# Mutating a nanobody against a Campylobacterales chemotaxis protein

The target was a chemotaxis protein from Campylobacterales, possibly a single domain of it.

Target sequence: MAIDNSSYDSLENTYVKIQEFFDKNQLKAEHSAMIVKHEELAELLESFDVEALEEQSKDINALHKQLDEIKEVSEKIVENLNDVGDSVSSATKVASGLDEVFLKITKIIV

Starting nanobody, numbered sequentially along its chain: QVQLQESGGGLVQAGGSLRLSCAASGSGGIPFMMGWYRQAPGKQREFVAISIFDVINYAGSVKGRFTISRDNAKNTVYLQMNSLEPEDTAVYYCNVLDKKSEYWGQGTQVTVSA

Predicted starting complex, target first:
């Protein structure tokens, strides 16, 4: 079976979309958490390997559900980034979403 | 190539405390994951604590008693173990995931006497 990299691709898209937000906006103190976690997402992407996770998994069905949840959170981050509301609310939601991604990854690799 | 060195293990009475350290060398950047596992004689290796950046997860059996922390400037992870119980007796291994490569230390023995 082919490896489904859709969760990785979604996280990479989220990374790119956050970068585009930084390129288009004047960054302020309230963006600091989002800035830090964006850099952390870059490091995660360098280490995130769906093929390796599948090779090491004791329960492939549980892993796939966990990867789908990560994809869903990642897509929601992009939605929050595109929210018409104020940029402070968007930054807070994005930072929280990235922490949720990292938390879900802690549960996969243990 | 990453090299890991655990320290801080030893013999302690129940109710006591120990602090484990794991220094990583040879990393080209901020490690994705640093954490602790343990293996008691005759048992499978089990998860203890993990840190991915500032996000932390604990095994239920140690939550509230153990605390993981990291010093990113030194690429070092710590495990503060309080209220130790005889069932915590095990070889403790640190683990690092860096740029798709997984590294393990040789382990440090923790023995908790009744």
């Amino acid at each position: 079976m082919a490896i489904d990299n859709s969760s990785y691709d979604s996280l990479e898209n989220t990374y790119v979309k956050i970068q585009e937000f930084f390129d288009k906006n004047q960054l302020k103190a309230e963006h600091s958490a989002m800035i830090v976690k964006h850099e952390e997402l870059a490091e995660l992407l360098e280490s995130f390997d769906v093929e390796a996770l599948e090779e090491q998994s004791k329960d492939i069905n549980a892993l796939h559900k966990q990867l789908d949840e990560i994809k869903e959170v990642s897509e929601k981050i992009v939605e929050n980034l595109n929210d018409v509301g104020d940029s402070v609310s968007s930054a807070t939601k994005v930072a929280s979403g990235l922490d949720e991604v990292f938390l879900k990854i802690t549960k996969i690799i243990v | 190539q990453v090299q890991l060195q655990e320290s801080g293990g030893g013999l302690v009475q129940a109710g006591g405390s120990l602090r484990l350290s794991c220094a990583a060398s040879g990393s080209g950047g901020i490690p994705f994951m640093m954490g602790w596992y343990r293996q008691a004689p005759g048992k499978q290796r089990e998860f203890v604590a993990i840190s991915i950046f500032d996000v932390i997860n604990y095994a239920g059996s140690v939550k509230g008693r153990f605390t993981i922390s990291r010093d990113n400037a030194k690429n070092t992870v710590y495990l503060q173990m309080n209220s130790l119980e005889p069932e915590d007796t095990a070889v403790y291994y640190c683990n690092v995931l860096d740029k798709k490569s997984e590294y393990w230390g040789q382990g440090t023995q923790v023995t908790v006497s009744a």

All structures and outcomes here were computed, and no affinity was measured.

Variant 1. By the model's reckoning, K99R/K100N was a far weaker binder than the running best, the starting nanobody. In CDR3, K99 had made a backbone hydrogen bond to target S47, while K100 lay against target E46, S47 and D49. Asparagine removed a positive charge beside acidic residues, a plausible cost, but the variant could not be placed reliably and neither mutation could be singled out.

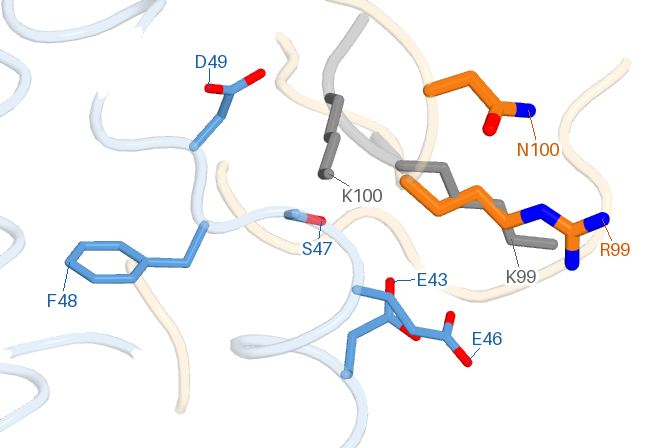
K99R/K100N is overlaid on the earlier pose near target E46, S47 and D49, with old side chains gray, new ones orange and target residues blue. In every panel, a dashed line is a polar contact in that particular model; the description keeps to bonds found in a majority of the models.

Variant 2. The predicted verdict on I52S/V55R was greatly reduced binding. In CDR2, I52 had rested on target I105, T106 and I109, and V55 on target D99, F102 and L103. No dependable pose emerged. A small polar serine and a long charged arginine probably suited this largely hydrophobic helical face poorly.

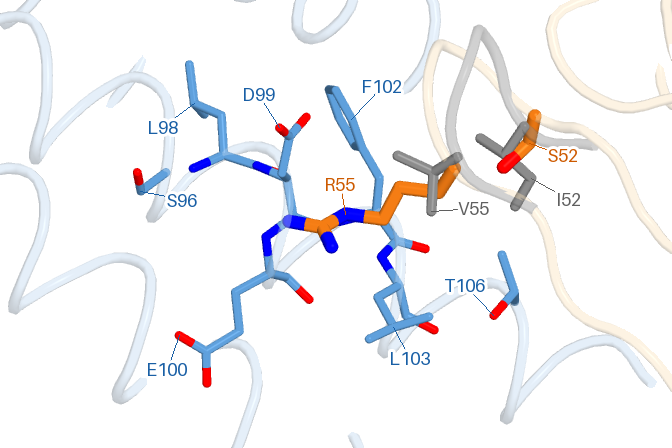
I52S/V55R is overlaid on the earlier pose near target D99, F102, L103 and T106.

Variant 3. I50Y/F53N, applied to this binder, yielded a much looser predicted complex. CDR2 residue I50 had covered target T106, I109 and V110, while F53 spanned target E40, E43 and F102. The model found no convincing arrangement. Tyrosine may have crowded the first site, and asparagine offered little of the ring's nonpolar surface at the second.

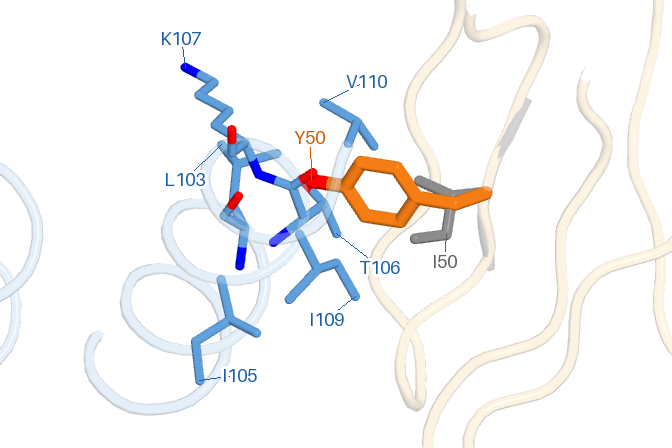
I50Y is overlaid on the earlier pose near target T106, I109 and V110.

Variant 4. Our calculations indicated that I52V/L97K favored complex formation, and it became the running best. The shorter V52 kept target I105 and T106 but released I109. That target residue now met both binder F32 and CDR3's K97, whose predecessor had made no lasting contact, while binder K100 lost target S47 and D49. Lysine's hydrocarbon stem can pack against isoleucine, so better coverage of I109 may have helped, though neither mutation was tried alone.

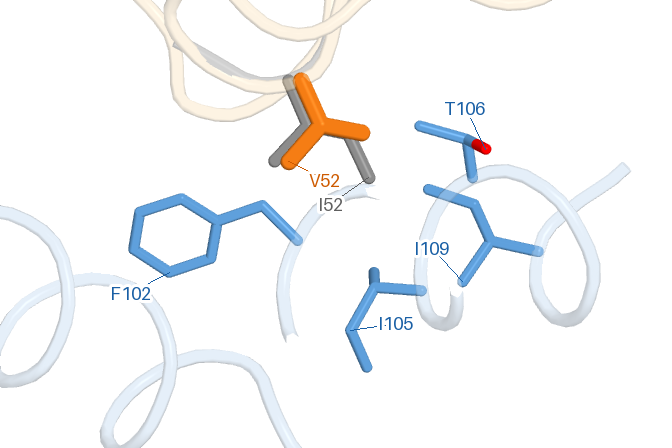
I52V is shown with target F102, I105, T106 and I109.

Variant 5. If tested, V52F/N57T would be expected to come out far behind the running best. In CDR2, F52 reached target F102 and kept I105 but left T106, and T57 only grazed the surface where N57 had hydrogen-bonded to T106. Binder F32 also lost target L44, I105 and I109, suggesting that the added ring displaced its neighbor.

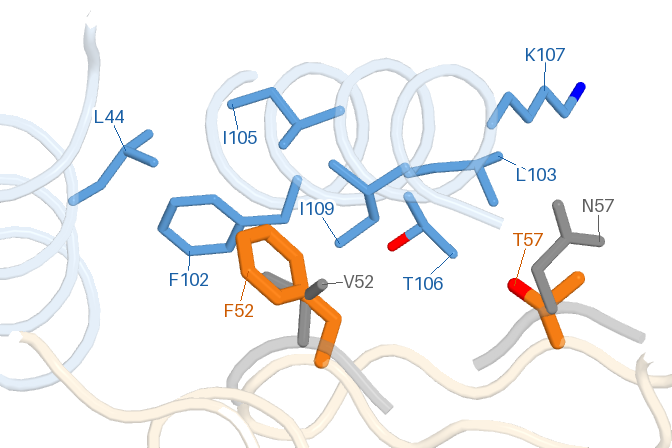
V52F/N57T is shown with target L44, F102, I105, T106 and I109.

Variant 6. Relative to the running best, I50R/V52D made the nanobody a much poorer predicted binder. These CDR2 residues had together covered target I105, T106, I109 and V110, and the variant had no trustworthy pose. Burying charges against that patch would mean stripping away their water with little compensation, a likely reason for the loss.

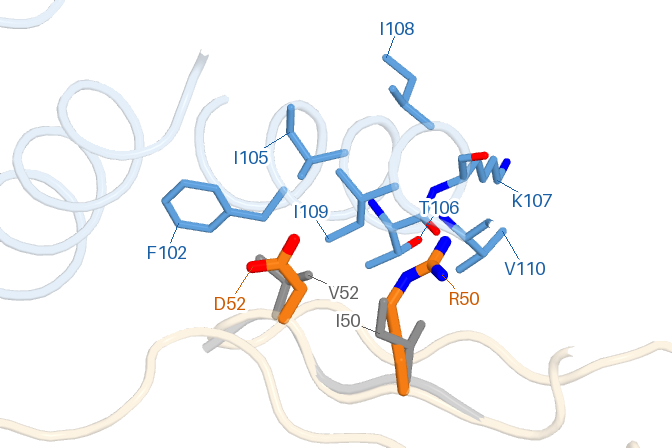
I50R/V52D is overlaid on the earlier pose near target I105, T106, I109 and V110.

Variant 7. The model reckoned F53N/V55I/K99D a weaker binder than the running best. The nanobody adopted a different pose, with I55 on target I35, V36 and E39, and neither N53 nor D99 held a contact. F53's packing was gone, as were K99's salt bridges to target E43 and E46 and its backbone bond to S47. Reversing the charge beside those glutamates may have helped dislodge the binder.

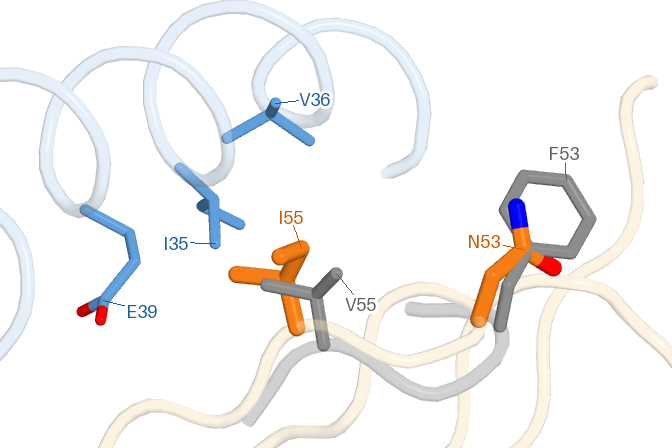
F53N/V55I is shown near target I35, V36 and E39, with the old binder overlaid on the new pose.

Variant 8. For F32L/K97H/S101G, the computed verdict was sharply reduced binding. In CDR1, F32 had touched target L44, S47, I105 and I109, whereas L32 kept only L44. In CDR3, H97 lost target I109, position 101 stayed out of contact, and K99's backbone bond to target S47 disappeared. Uncovering I109 from both loops could explain the drop, but the mutations' shares were unresolved.

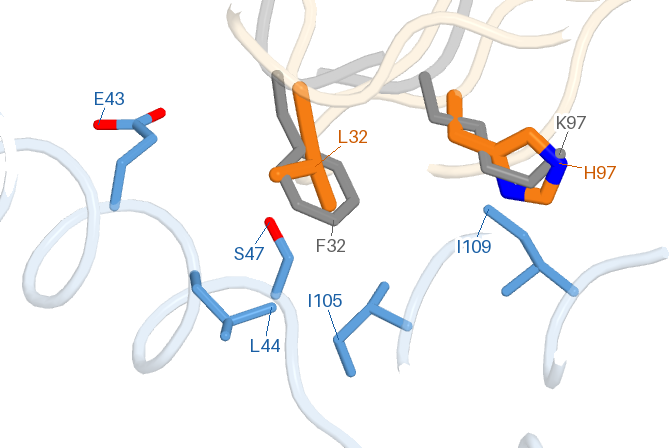
F32L/K97H is shown with target L44, S47, I105 and I109.

Variant 9. Applying F32W/F53R yielded a far looser binder in the prediction, with no reliable pose. The phenylalanines, in CDR1 and CDR2, had covered a surface including target L44, F102 and I105. Tryptophan may have been too large, and any attraction of arginine to target E40 and E43 apparently did not make up for the disruption.

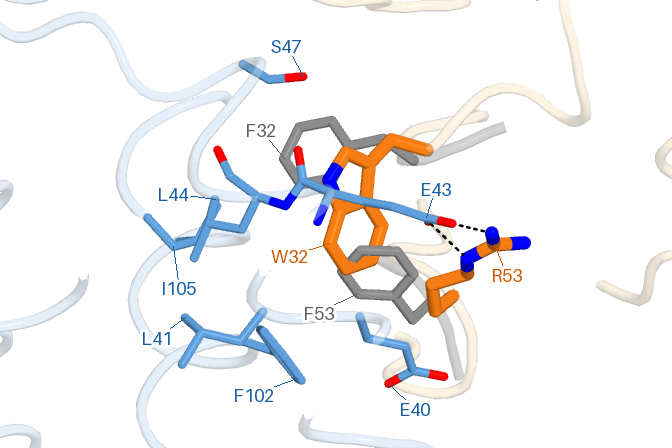
F32W/F53R is shown with target E40, E43, L44, F102 and I105.

Variant 10. The calculations indicated that I56T/D98H favored complex formation, and both mutations were carried forward. CDR2 position 56 brushed target L103 before and after. In CDR3, D98 had sat close to the like-charged target E43, whereas H98 lightly touched E43 and S47. Binder F53 gained target L44, and K100 regained S47. Relief of repulsion was a reasonable explanation, although D98H was not isolated.

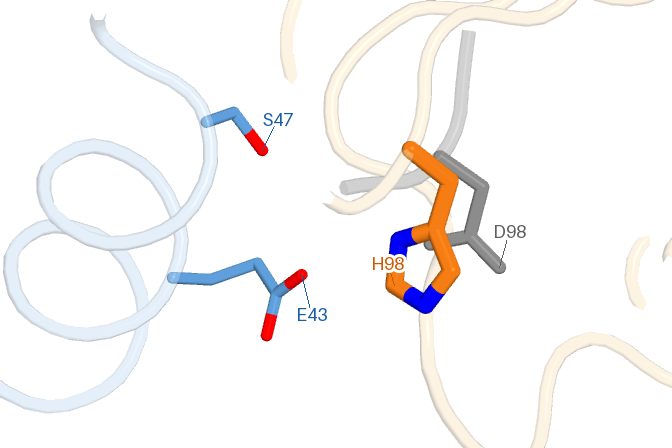
D98H is shown with target E43 and S47.

Variant 11. In a test, I50L/D54Y/K100A would be predicted to fall behind the running best. L50 kept the same target partners, and Y54 skimmed target E40, removing an acid from near E40 and D99. However, A100 merely grazed target S47 where lysine had also reached E46 and D49, and binder N57 lost its hydrogen bond to target T106. These losses may have outweighed any relief of repulsion.

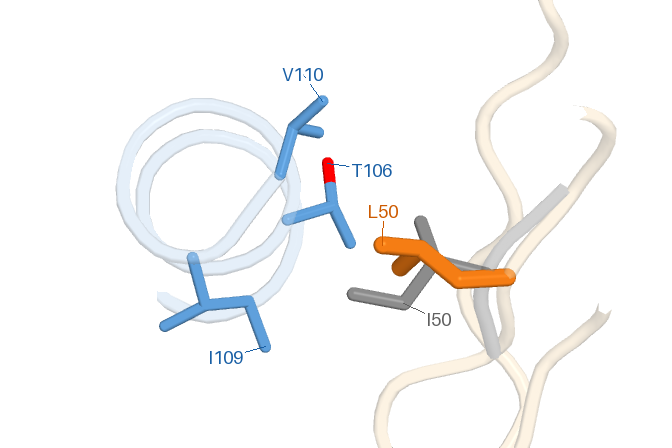
I50L is shown with target T106, I109 and V110.

Variant 12. Compared with the running best, I30L/S101Q made a poorer binder in the model. CDR1 position 30 lost its faint contact with target E43, and CDR3 position 101 remained unengaged. Binder F32 traded target I105 and I109 for E43, while F53 lost L44. The cost therefore seemed indirect, arising from weaker hydrophobic packing nearby.

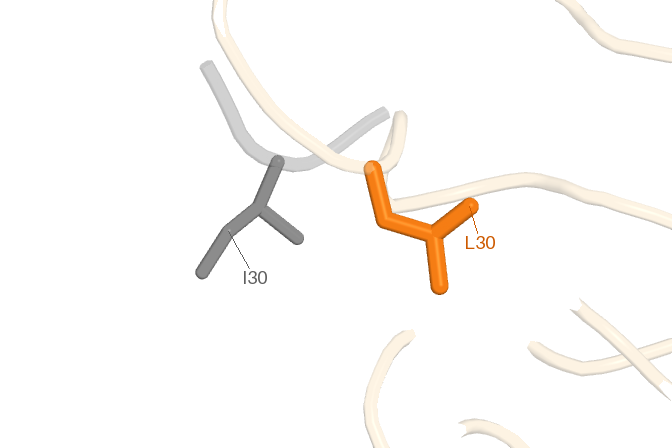
I30L is shown with the old binder overlaid on the new pose and no target residue close enough to draw.

Variant 13. By the model's estimate, I30L/M33G bound about as well as the running best, which stayed in place. In CDR1, L30 brushed target E43 as isoleucine had. Glycine gave up M33's contact with target I109, while binder N57 gained packing on target T106. The methionine thus appeared dispensable in this setting.

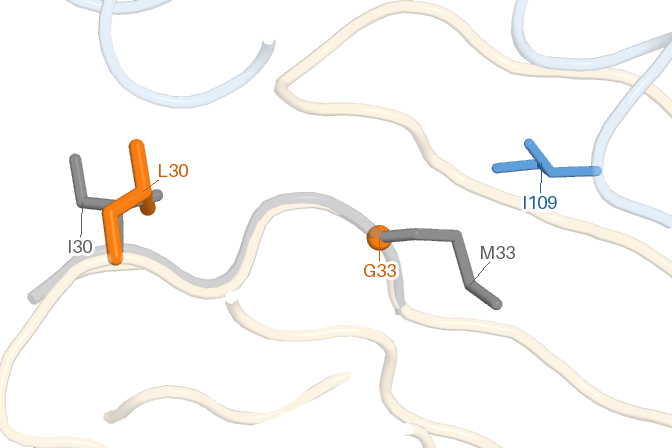
I30L/M33G is shown with target I109.

Variant 14. The predicted verdict on I30L/F32L/M33G was improved binding, making it the running best. L32 retained target L44, S47 and I109 but released I105. L30 grazed target E40 and E43, G33 made no contact, N57 gained packing on target T106, and F53 lost L44. Only F32L separated this from variant 13, so it earned the credit in this background, perhaps by fitting more easily between the target's helices. Variant 8 had carried the same leucine with different neighbors, including H97 in place of K97.

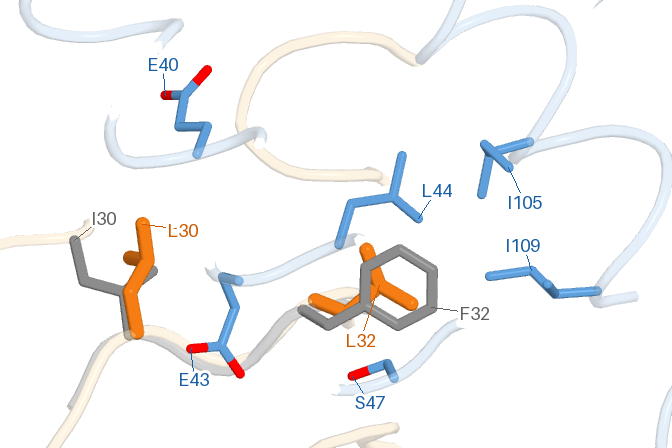
I30L/F32L is shown with target E40, E43, L44, S47 and I109.

Variant 15. V55I/N57H, applied to this binder, yielded a looser modelled complex. In CDR2, I55 kept target D99 and L103 but lost F102, and H57 touched target T106 and V110 without asparagine's hydrogen bond. Binder I50 also lost T106, and V52 lost F102 and I105. The larger side chains may have propped the loop away from the helix.

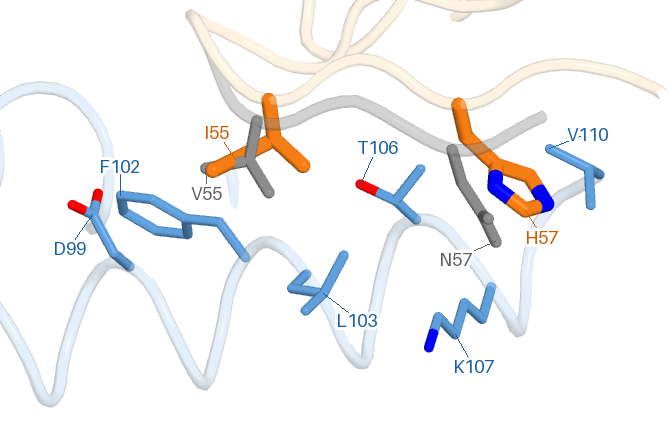
V55I/N57H is shown with target D99, F102, L103, T106 and V110.

Variant 16. Our calculations indicated that I50L/V52T strongly disfavored complex formation. In CDR2, L50 held target I109 but lost T106 and V110. T52 formed a hydrogen bond to target T106 while giving up F102 and I105. Binder N57 lost its own bond to T106, and V55 left target D99. The new polar contact seemed a poor exchange for hydrophobic packing.

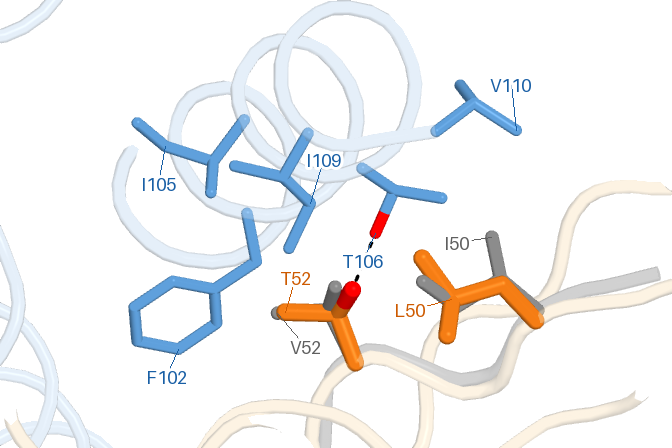
I50L/V52T is shown with target F102, I105, T106, I109 and V110.

Variant 17. Relative to the running best, F53M/D54L/K100I made a far poorer predicted binder, and no credible pose was found. The mutations removed CDR2's ring against target F102, D54's salt bridge to target K37, and CDR3's positive charge beside target D49. Extra aliphatic surface probably could not replace these interactions, though their individual importance remained unknown.

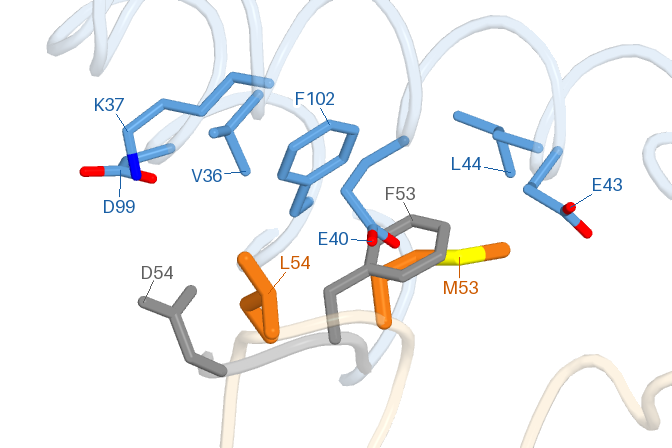
F53M/D54L is shown with target K37, E40, E43, D99 and F102.

The best design overall was variant 14, which carried I30L/F32L/M33G/I52V/I56T/L97K/D98H. It was predicted to bind far better than the starting nanobody, with a confidently modelled interface.

Final sequence: QVQLQESGGGLVQAGGSLRLSCAASGSGGLPLGMGWYRQAPGKQREFVAISVFDVTNYAGSVKGRFTISRDNAKNTVYLQMNSLEPEDTAVYYCNVKHKKSEYWGQGTQVTVSA

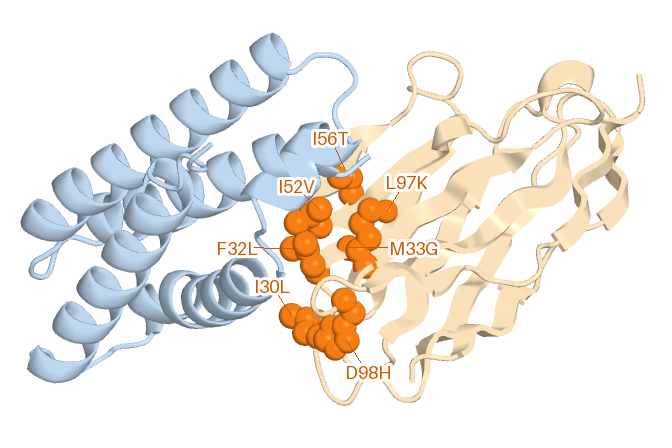
The final complex is shown with the target pale blue, the binder pale orange and the side chains that differ from the start as orange spheres.

The predictions favored compact hydrophobic side chains at binder I50, V52 and V55, covering the target face from F102 to V110. Framework F47 added contact with target V110, and F53 supplied a ring against target F102. Binder L32 bridged target L44 and I109, with K97 also resting on I109. Around this core, the favored design kept polar partners: binder N57 for target T106, D54 for target K37, K99 for target E43 and E46, and K100 beside target D49.

The predictions argued against charged, polar or aromatic replacements at binder positions 50 and 52, against losing F53 or the N57 hydrogen bond, and against acidic CDR3 residues facing the target's glutamates. Because the mutations came in groups, most of these preferences remained inferences about combinations.